# Fitting a nanobody to a phage tail assembly protein

This site on a phage tail assembly protein from Gammaproteobacteria poses a mixed chemical problem. Hydrophobic side chains on strands and helices lie beside acidic groups and a loop with accessible backbone. A binder must cover the nonpolar surface while giving partners to the polar groups it takes out of water.

All structures and binding outcomes here are computed rather than measured.

Target sequence: MSLTFKPVTELKHNVKIEIPGDFGRVTKADIDVKYKRLPVSEAKALIEKIQDKKIDEATVLQDHVVDIEGIKDAEGKDLAFSPDLLSQLIEEAYIRVPLLQGFLKVNYGLDKLKAKN

Starting nanobody: QVQLQESGGGLVQPGGSLRLSCAASGSILYINWMGWYRQTPGNQRELVATILFYGLPNYADSLKGRFTISRENAENTVYLQMNSLKPEDTAIYYCKYRPAFRTEDDDDYWGQGTQVTVSS

Modelled complex:
Amino acid sequence: MSLTFKPVTELKHNVKIEIPGDFGRVTKADIDVKYKRLPVSEAKALIEKIQDKKIDEATVLQDHVVDIEGIKDAEGKDLAFSPDLLSQLIEEAYIRVPLLQGFLKVNYGLDKLKAKN
Amino acid sequence: QVQLQESGGGLVQPGGSLRLSCAASGSILYINWMGWYRQTPGNQRELVATILFYGLPNYADSLKGRFTISRENAENTVYLQMNSLKPEDTAIYYCKYRPAFRTEDDDDYWGQGTQVTVSS
Repeated sequence: MSLTFKPVTELKHNVKIEIPGDFGRVTKADIDVKYKRLPVSEAKALIEKIQDKKIDEATVLQDHVVDIEGIKDAEGKDLAFSPDLLSQLIEEAYIRVPLLQGFLKVNYGLDKLKAKN
Repeated sequence: QVQLQESGGGLVQPGGSLRLSCAASGSILYINWMGWYRQTPGNQRELVATILFYGLPNYADSLKGRFTISRENAENTVYLQMNSLKPEDTAIYYCKYRPAFRTEDDDDYWGQGTQVTVSS
């Protein structure tokens, strides 16, 4: 049995979303996402699986997105987060891709996944 | 820019039923709320029902059980099924649309309204 004396770390990250429209138009939005932050060894292992397409991206997000703020209810207030809401949101690639990029930034640093230019 | 067109209002006897429809057109963001509000003369618009893009309904407490909201996303249309109508349900019923994201343009869009009259 592995015991830690620290709680699991969670970090908020602002995620930019570009909603596509006709003729290449975009509507800009943003959401604040709270992610689980993993120990370095676990993060490396998971990120390798993502890069090798050995794990479902939706499963990664369901397991590691703790909260989303910036989705509004009918009155313009924050809508309470749920796993059901998340599953509906990530059916849209313009939401899924930025959410996954945010997870990678929080857990690995996006800059380390690309060759230096 | 969003335009809303309500239909299905009219005159009905107490205990009767009506089905309202609202079709949205224009620059619709898929992840949105649609809903119905009603207004009598001299009063503010009051919530009737709202529904999120994937079908999560919310109702005013006093109307739960008699009214049912639903939507058809392929046609950007929301419906309000009104059963067991009472004279106090007489009002102008307005359709509402709003995006669910935090965007620069965060305004509600409203239809022109459709009259529902329940004769005593």

Numbering is sequential along each chain and follows no antibody scheme. At the start, all three binding loops make contact. CDR1 reaches the target's strands, helices and Lys72–Ala74 loop segment, CDR2 meets the helix around target Gln88, and CDR3 lies mainly against the strands and loop.

Each candidate is compared with the parent sequence, the best design so far. Its mutations are carried forward only if the prediction improves.

## Candidate 1: p.Ile31Pro, p.Phe101Leu, p.Thr103Ile

Computed for p.Ile31Pro, p.Phe101Leu and p.Thr103Ile: tighter binding to the target. In CDR1, position 31 shifts from target Leu89 to Ile95. In CDR3, Leu101 keeps target Ile17, Ile19 and Ala29 but gives up Ile31, Ile71 and Ile95. Binder Ile103 retains target Thr27 and adds Ala29, plausibly suiting this nonpolar patch better than threonine. The credit cannot be divided, and all three mutations enter the parent sequence.

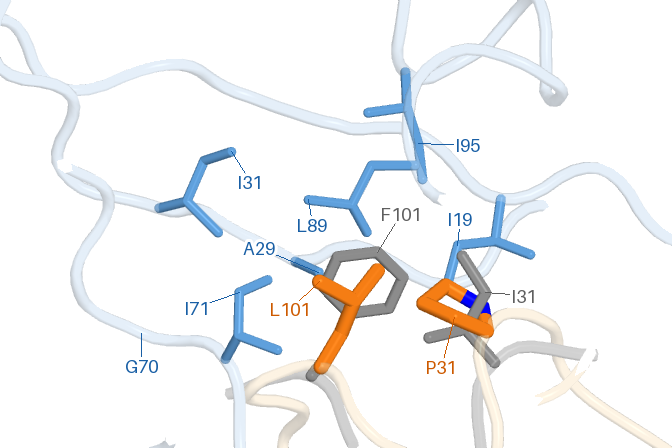
p.Phe101Leu and p.Ile31Pro near target Ile19, Ala29 and Ile95, with old side chains gray, new ones orange and target residues blue. Dashes in these pictures mark polar contacts in a single prediction; a bond that most other predictions lack is treated as absent in the text.

## Candidate 2: p.Leu29Asn, p.Leu52Val, p.Leu101Phe

Relative to the parent sequence, p.Leu29Asn, p.Leu52Val and p.Leu101Phe seem to disfavor complex formation in the model. CDR1 Asn29 adds a hydrogen bond to target Thr27, while the shorter CDR2 Val52 nearly loses target Gln88. Binder Phe101 reaches more hydrophobic surface, but binder Pro31 leaves target Ile95. Extra local contacts need not improve the whole interface.

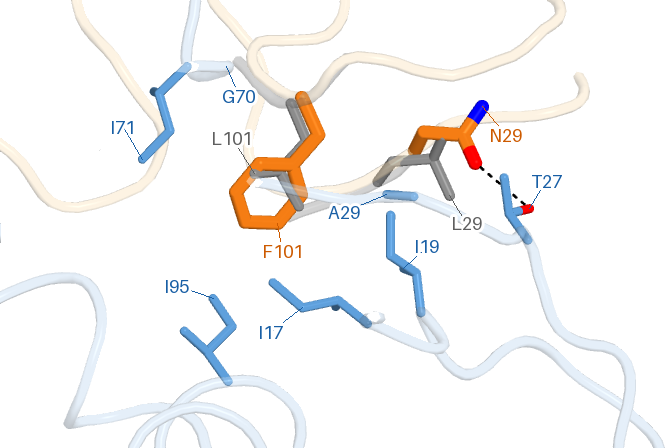
p.Leu101Phe and p.Leu29Asn among target Ile19, Thr27, Ile71 and Ile95.

## Candidate 3: p.Gly55Asn, p.Arg98Lys, p.Arg102Thr

Binding under p.Gly55Asn, p.Arg98Lys and p.Arg102Thr is predicted to be impaired. CDR3 Arg102 forms salt bridges with target Asp30 and Asp32 and a backbone hydrogen bond with Gly70. Short, neutral threonine keeps none of them, a likely cost. Binder Asn55 also loses glycine's hydrogen bond to target Gln88, and binder Lys98 leaves target Ala74 and sits near the positive Lys72.

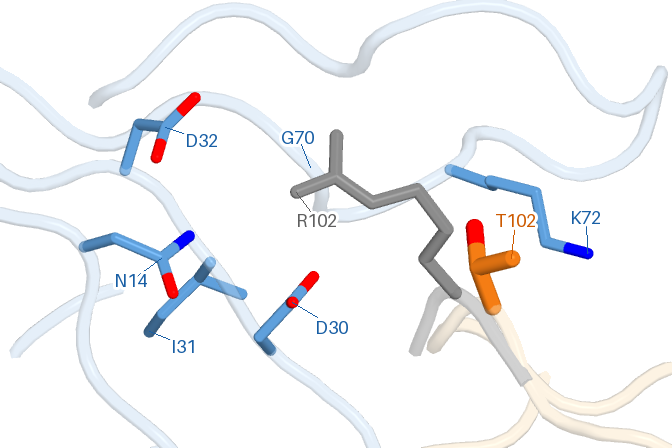
p.Arg102Thr beside target Asp30, Asp32, Gly70 and Lys72.

## Candidate 4: p.Tyr54Gly, p.Asn58Thr

Computed for p.Tyr54Gly and p.Asn58Thr: essentially unaltered binding. In CDR2, Gly54 gives up tyrosine's contacts with target Glu91 and Glu92 but keeps the backbone hydrogen bond to Gln88. Binder position 58 has no stable contact either way. The ring appears dispensable here, although a new salt bridge from binder Asp106 to target Lys72 may compensate.

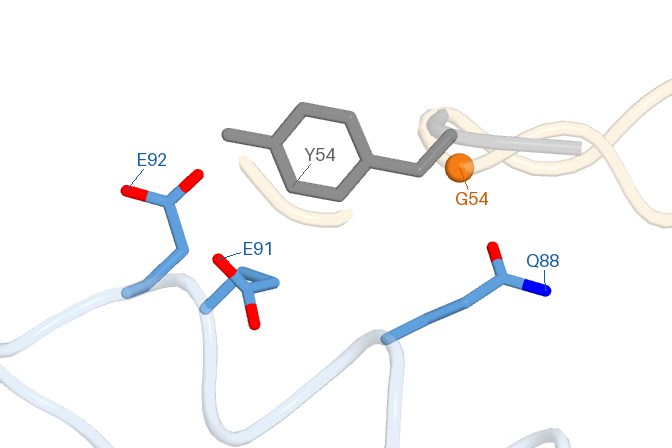
p.Tyr54Gly facing target Gln88, Glu91 and Glu92.

## Candidate 5: p.Tyr30Asn, p.Pro99Tyr, p.Ile103Leu

Relative to the parent sequence, p.Tyr30Asn, p.Pro99Tyr and p.Ile103Leu are predicted to strongly disfavor complex formation. CDR1 Asn30 keeps the backbone hydrogen bond to target Tyr94. In CDR3, Tyr99 gains target Ile19 as binder Leu101 loses it, and binder Leu103 lacks isoleucine's close fit to target Thr27 and Ala29. Removing both a proline and a β-branched residue may disturb the loop's shape.

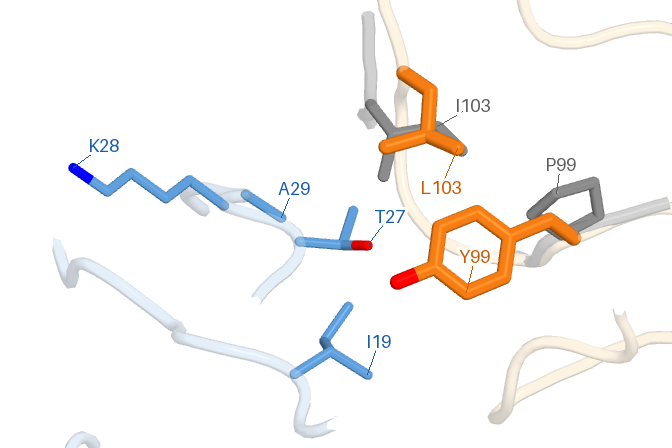
p.Ile103Leu and p.Pro99Tyr near target Ile19, Thr27 and Ala29.

## Candidate 6: p.Tyr30Phe, p.Leu56Ile

Modelled binding under p.Tyr30Phe and p.Leu56Ile is preserved. Binder position 30 bonds to target Tyr94 through its backbone, which requires no side-chain hydroxyl. CDR2 Ile56 settles against target Gln88, which leucine only grazes, while binder Tyr54 loses its backbone bond to that residue. The parent sequence stays.

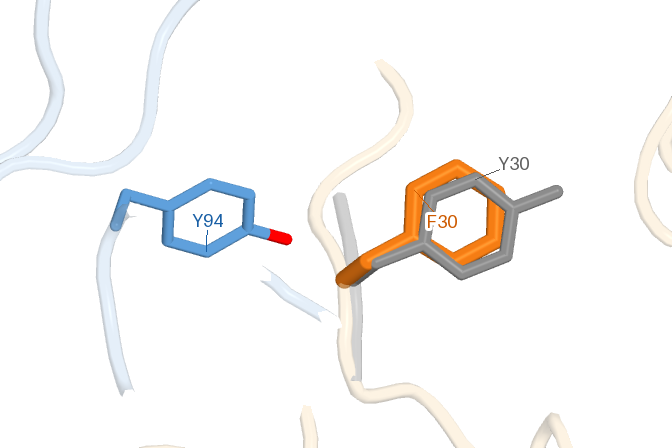
p.Tyr30Phe beside target Tyr94.

## Candidate 7: p.Ala100Thr, p.Leu101Val

Computed for p.Ala100Thr and p.Leu101Val: much weaker binding. CDR3 Thr100 retains the backbone pairing with target Lys72 and adds contact with Ile71. Binder Val101 loses leucine's hold on target Ile17, Ile19 and Ala29. Valine is probably too short for this hydrophobic patch, though the threonine may contribute too.

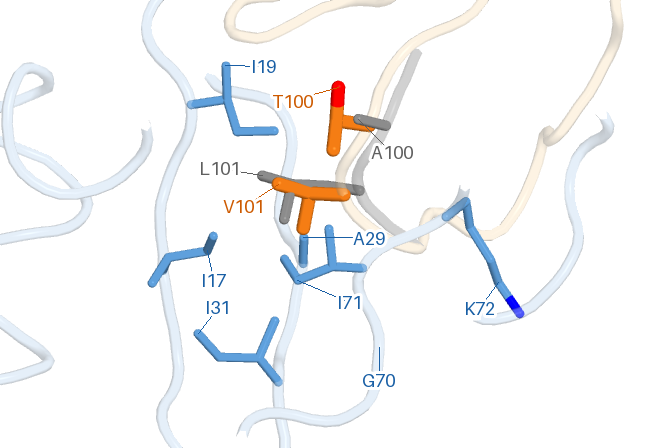
p.Leu101Val and p.Ala100Thr near target Ile19, Ala29, Ile71 and Lys72.

## Candidate 8: p.Leu52Phe, p.Leu56Tyr

Relative to the parent sequence, p.Leu52Phe and p.Leu56Tyr seem to favor complex formation in the model. CDR2 position 52 moves from polar target Gln88 to Leu85, plausibly a better partner for a nonpolar ring. Binder Tyr56, like leucine, only skims the helix. Binder Arg102 also gains a backbone hydrogen bond with target Asp30. Both mutations are carried forward.

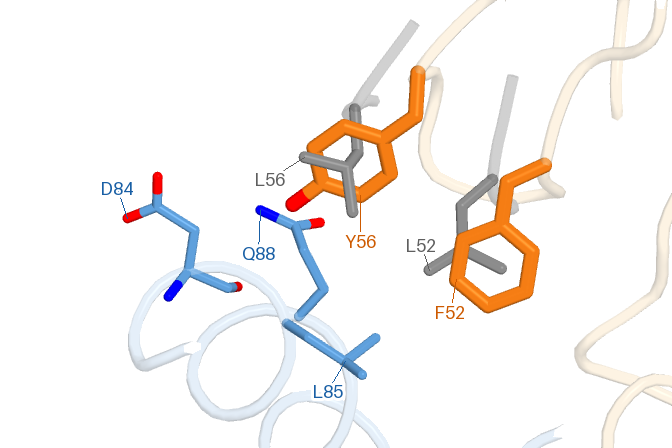
p.Leu56Tyr and p.Leu52Phe along target Asp84, Leu85 and Gln88.

## Candidate 9: p.Tyr30Gln, p.Arg98Lys

Binding under p.Tyr30Gln and p.Arg98Lys is expected to be impaired. Binder Gln30 maintains the backbone bond to target Tyr94. CDR3 Lys98 only brushes target Ala74 and Gly76, where arginine rests, and binder Lys96 loses its salt bridge with target Glu75. Lysine conserves charge, but this loop may prefer arginine's broad, flat end.

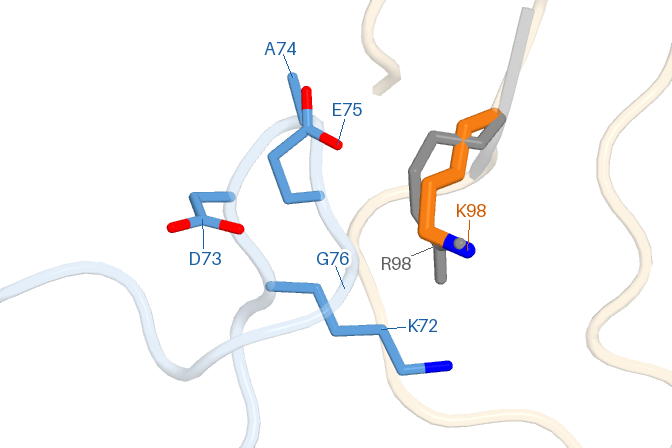
p.Arg98Lys beside target Lys72 through Gly76.

## Candidate 10: p.Leu29Gln

Computed for p.Leu29Gln: weaker binding. This CDR1 position still touches target Thr27 and now hydrogen bonds to it, while binder Arg102 loses its backbone bond with target Gly70. An amide must shed water to enter an interface, and the new bond may not repay that cost.

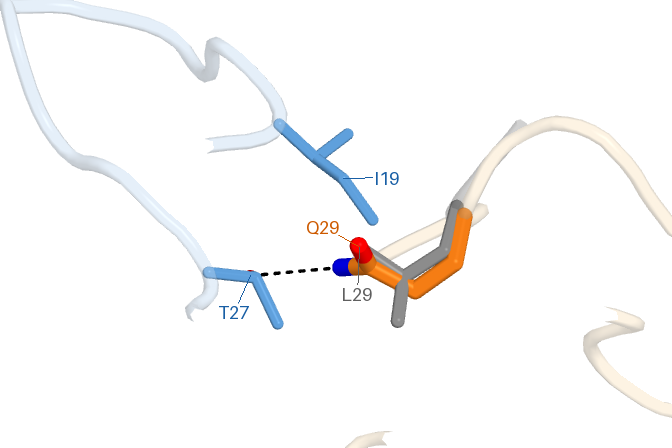
p.Leu29Gln near target Ile19 and Thr27.

## Candidate 11: p.Tyr56Arg, p.Lys96Tyr, p.Leu101Ile

Relative to the parent sequence, p.Tyr56Arg, p.Lys96Tyr and p.Leu101Ile seem to leave modelled complex formation unaffected. Binder position 56 remains peripheral. CDR3 Tyr96 keeps the hydrogen bond to the backbone of target Ala74 but loses the Glu75 salt bridge. Binder Ile101 retains target Ala29 and exchanges Ile19 for Ile31 and Ile71. Gains and losses may cancel, and the parent sequence stays.

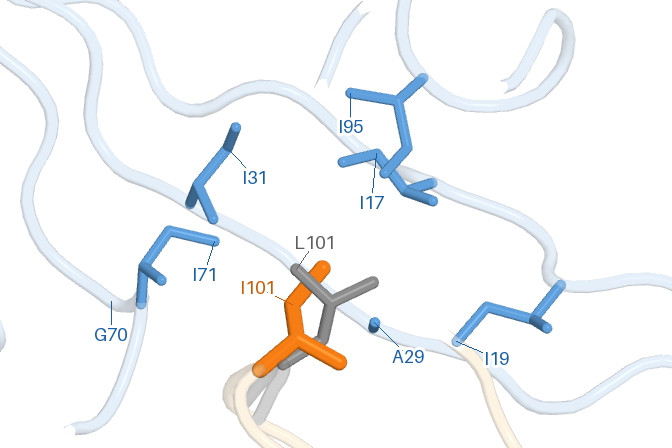
p.Leu101Ile among target Ile19, Ala29, Ile31 and Ile71.

## Candidate 12: p.Tyr30Gly

Binding under p.Tyr30Gly is predicted to be improved. The CDR1 backbone bond to target Tyr94 persists and no other contact changes, so the contacts do not explain the gain. Glycine may allow a backbone shape that larger residues strain. Gly30 joins the parent sequence.

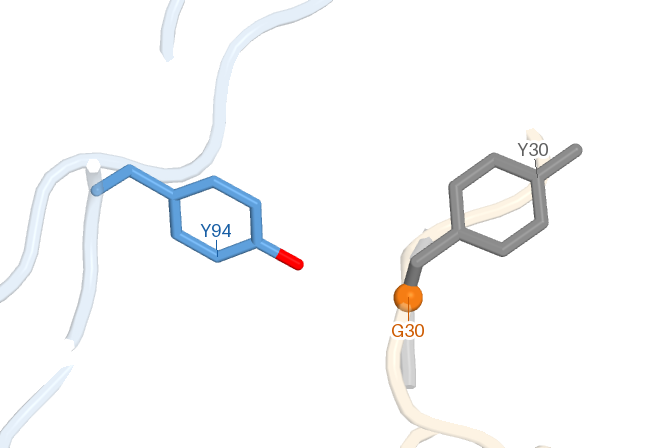
p.Tyr30Gly next to target Tyr94.

## Candidate 13: p.Trp33Ile, p.Phe52Asn

Computed for p.Trp33Ile and p.Phe52Asn: far weaker binding. CDR1 Ile33 still meets target Asp73 and Ala74, but loses Leu79 and lacks the indole NH that bonds to the Lys72 backbone. Binder Asn52 abandons target Leu79 and Leu85. Removing both aromatic rings probably leaves these leucines poorly covered.

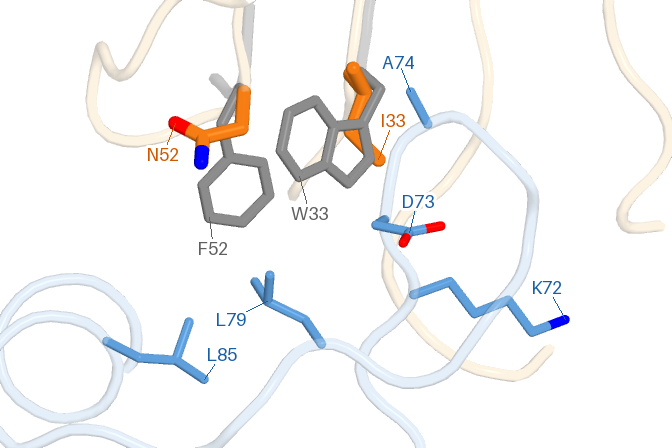
p.Trp33Ile and p.Phe52Asn near target Lys72, Leu79 and Leu85.

## Candidate 14: p.Gly30Tyr, p.Phe52Leu

Relative to the parent sequence, p.Gly30Tyr and p.Phe52Leu are predicted to disfavor complex formation. Binder Tyr30 keeps the backbone bond to target Tyr94, while binder Leu52 loses target Leu79 and scarcely reaches Leu85. These reversions agree with the earlier preferences for glycine and phenylalanine, without separating their effects.

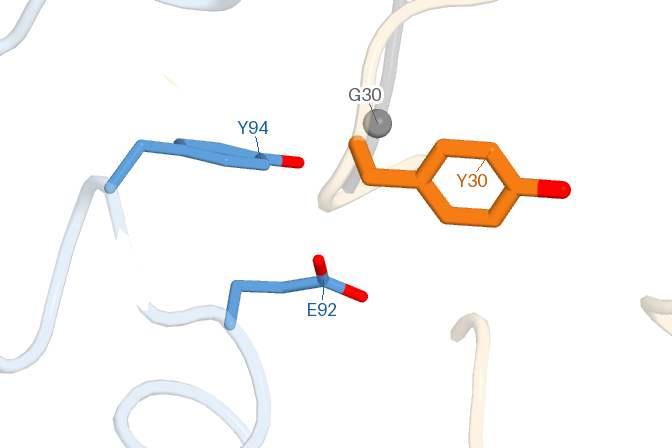
p.Gly30Tyr near target Glu92 and Tyr94.

## Candidate 15: p.Leu29Pro, p.Gly30Leu, p.Tyr54Leu

Modelled binding under p.Leu29Pro, p.Gly30Leu and p.Tyr54Leu is severely impaired. Binder Pro29 withdraws from target Ile19 and Thr27, and binder Leu30 loses the bond to target Tyr94. Binder Leu54 stays against target Gln88 but has no hydroxyl for Glu92. Proline may distort CDR1, and the disruption extends to CDR3, where Arg102 loses its backbone bonds to target Asp30 and Gly70.

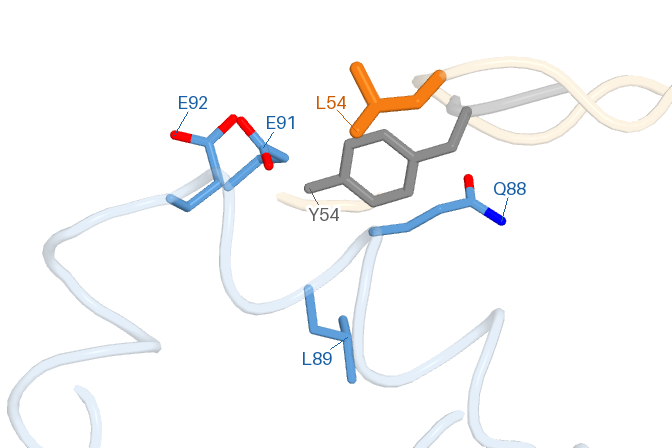
p.Tyr54Leu facing target Gln88, Glu91 and Glu92.

## Candidate 16: p.Trp33Ile, p.Ala100Leu

Computed for p.Trp33Ile and p.Ala100Leu: much weaker binding. Both binder positions lose their hydrogen bonds to the backbone of target Lys72, and binder Ile33 again misses target Leu79. Binder Leu100 gains target Ile71, but nonpolar contact apparently cannot replace the grip on this loop.

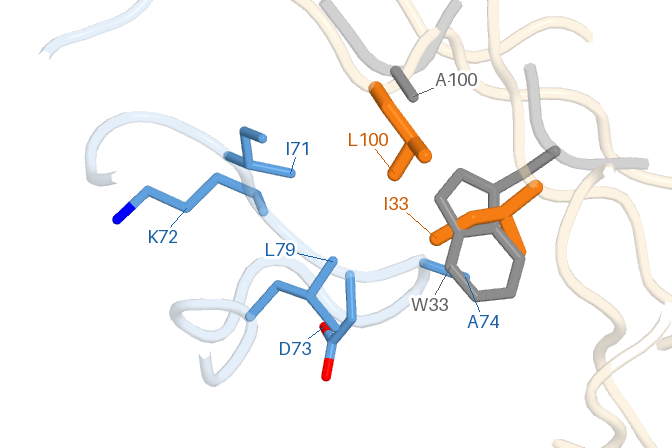
p.Trp33Ile and p.Ala100Leu around target Ile71, Lys72 and Leu79.

## Candidate 17: p.Tyr56Phe, p.Asp106Asn

Relative to the parent sequence, p.Tyr56Phe and p.Asp106Asn seem to disfavor complex formation in the model. Binder Phe56 makes firmer contact with target Gln88. In CDR3, neutral Asn106 loses aspartate's salt bridge with target Lys72, the likelier cause. Backbone bonds to target Tyr94 and Gly70 also disappear.

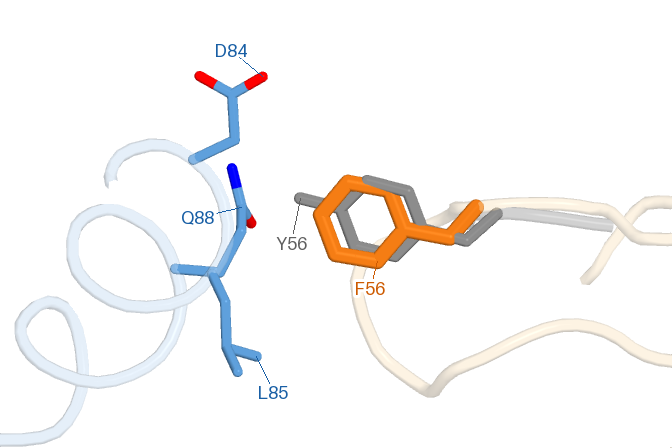
p.Tyr56Phe beside target Asp84, Leu85 and Gln88.

## Candidate 18: p.Gly30Leu

Binding under p.Gly30Leu is predicted to be impaired. The backbone bond to target Tyr94 survives, and the contacts offer no explanation. Leucine, like tyrosine, trails glycine in a direct comparison, which suggests that this CDR1 position benefits from small size or backbone freedom.

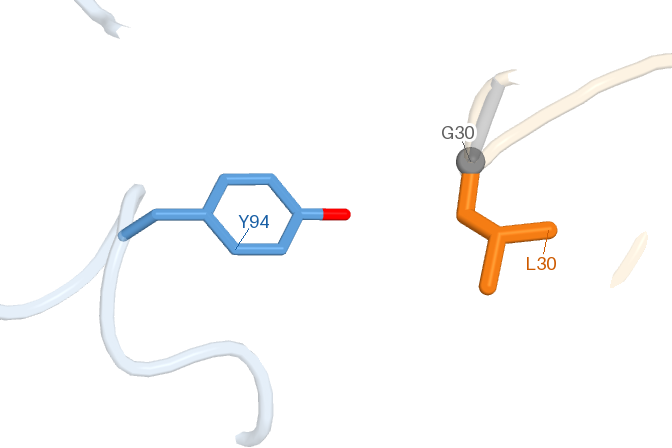
p.Gly30Leu next to target Tyr94.

## Candidate 19: p.Trp33Lys

Computed for p.Trp33Lys: far weaker binding. The model cannot place this variant reliably, so its contacts are unknown. In the parent sequence, Trp33 bonds to the backbone of target Lys72 and covers Asp73, Ala74 and Leu79. Lysine, like isoleucine, presumably cannot match the indole's combination of a broad face and a fixed hydrogen bond donor.

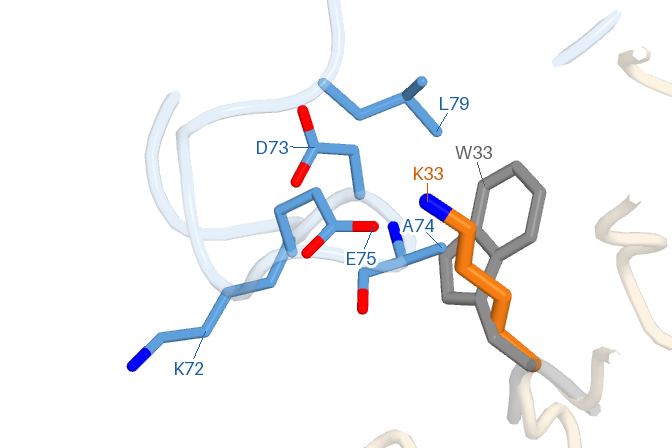
p.Trp33Lys laid onto the parent sequence's pose, near target Lys72, Ala74 and Leu79.

## The resulting design

Candidate 12 is the overall best and is predicted to bind far better than the start. It carries p.Tyr30Gly, p.Ile31Pro, p.Leu52Phe, p.Leu56Tyr, p.Phe101Leu and p.Thr103Ile.

Final sequence: QVQLQESGGGLVQPGGSLRLSCAASGSILGPNWMGWYRQTPGNQRELVATIFFYGYPNYADSLKGRFTISRENAENTVYLQMNSLKPEDTAIYYCKYRPALRIEDDDDYWGQGTQVTVSS

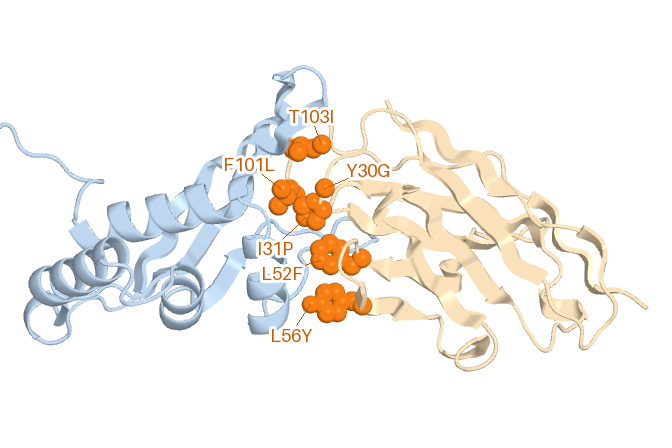
The final complex, with the target pale blue, the binder pale orange and side chains that differ from the start as orange spheres.

## What this target wants from a binder

At the target's loop, the predictions favor tryptophan at binder position 33, with binder Ala100 pairing to the backbone of target Lys72. They also favor complementary charges: binder Arg102 against target Asp30 and Asp32, and binder Asp106 against target Lys72. Both candidates with lysine in place of binder Arg98 fare worse.

Over the target's strands, the predictions favor aliphatic side chains on the binder: Leu29, Ile103, and leucine or perhaps isoleucine at 101. Binder Phe52 suits target Leu79 and Leu85. Binder position 30 contributes through its backbone and does best as glycine, while 54 and 56 appear more tolerant.

The predictions argue against replacing binder Trp33, making 29 or 52 polar, enlarging 30, shortening 101, or neutralizing 102 or 106. Only the preferences at 29, 30 and 33 rest on single mutations; the others are inferred from combined changes.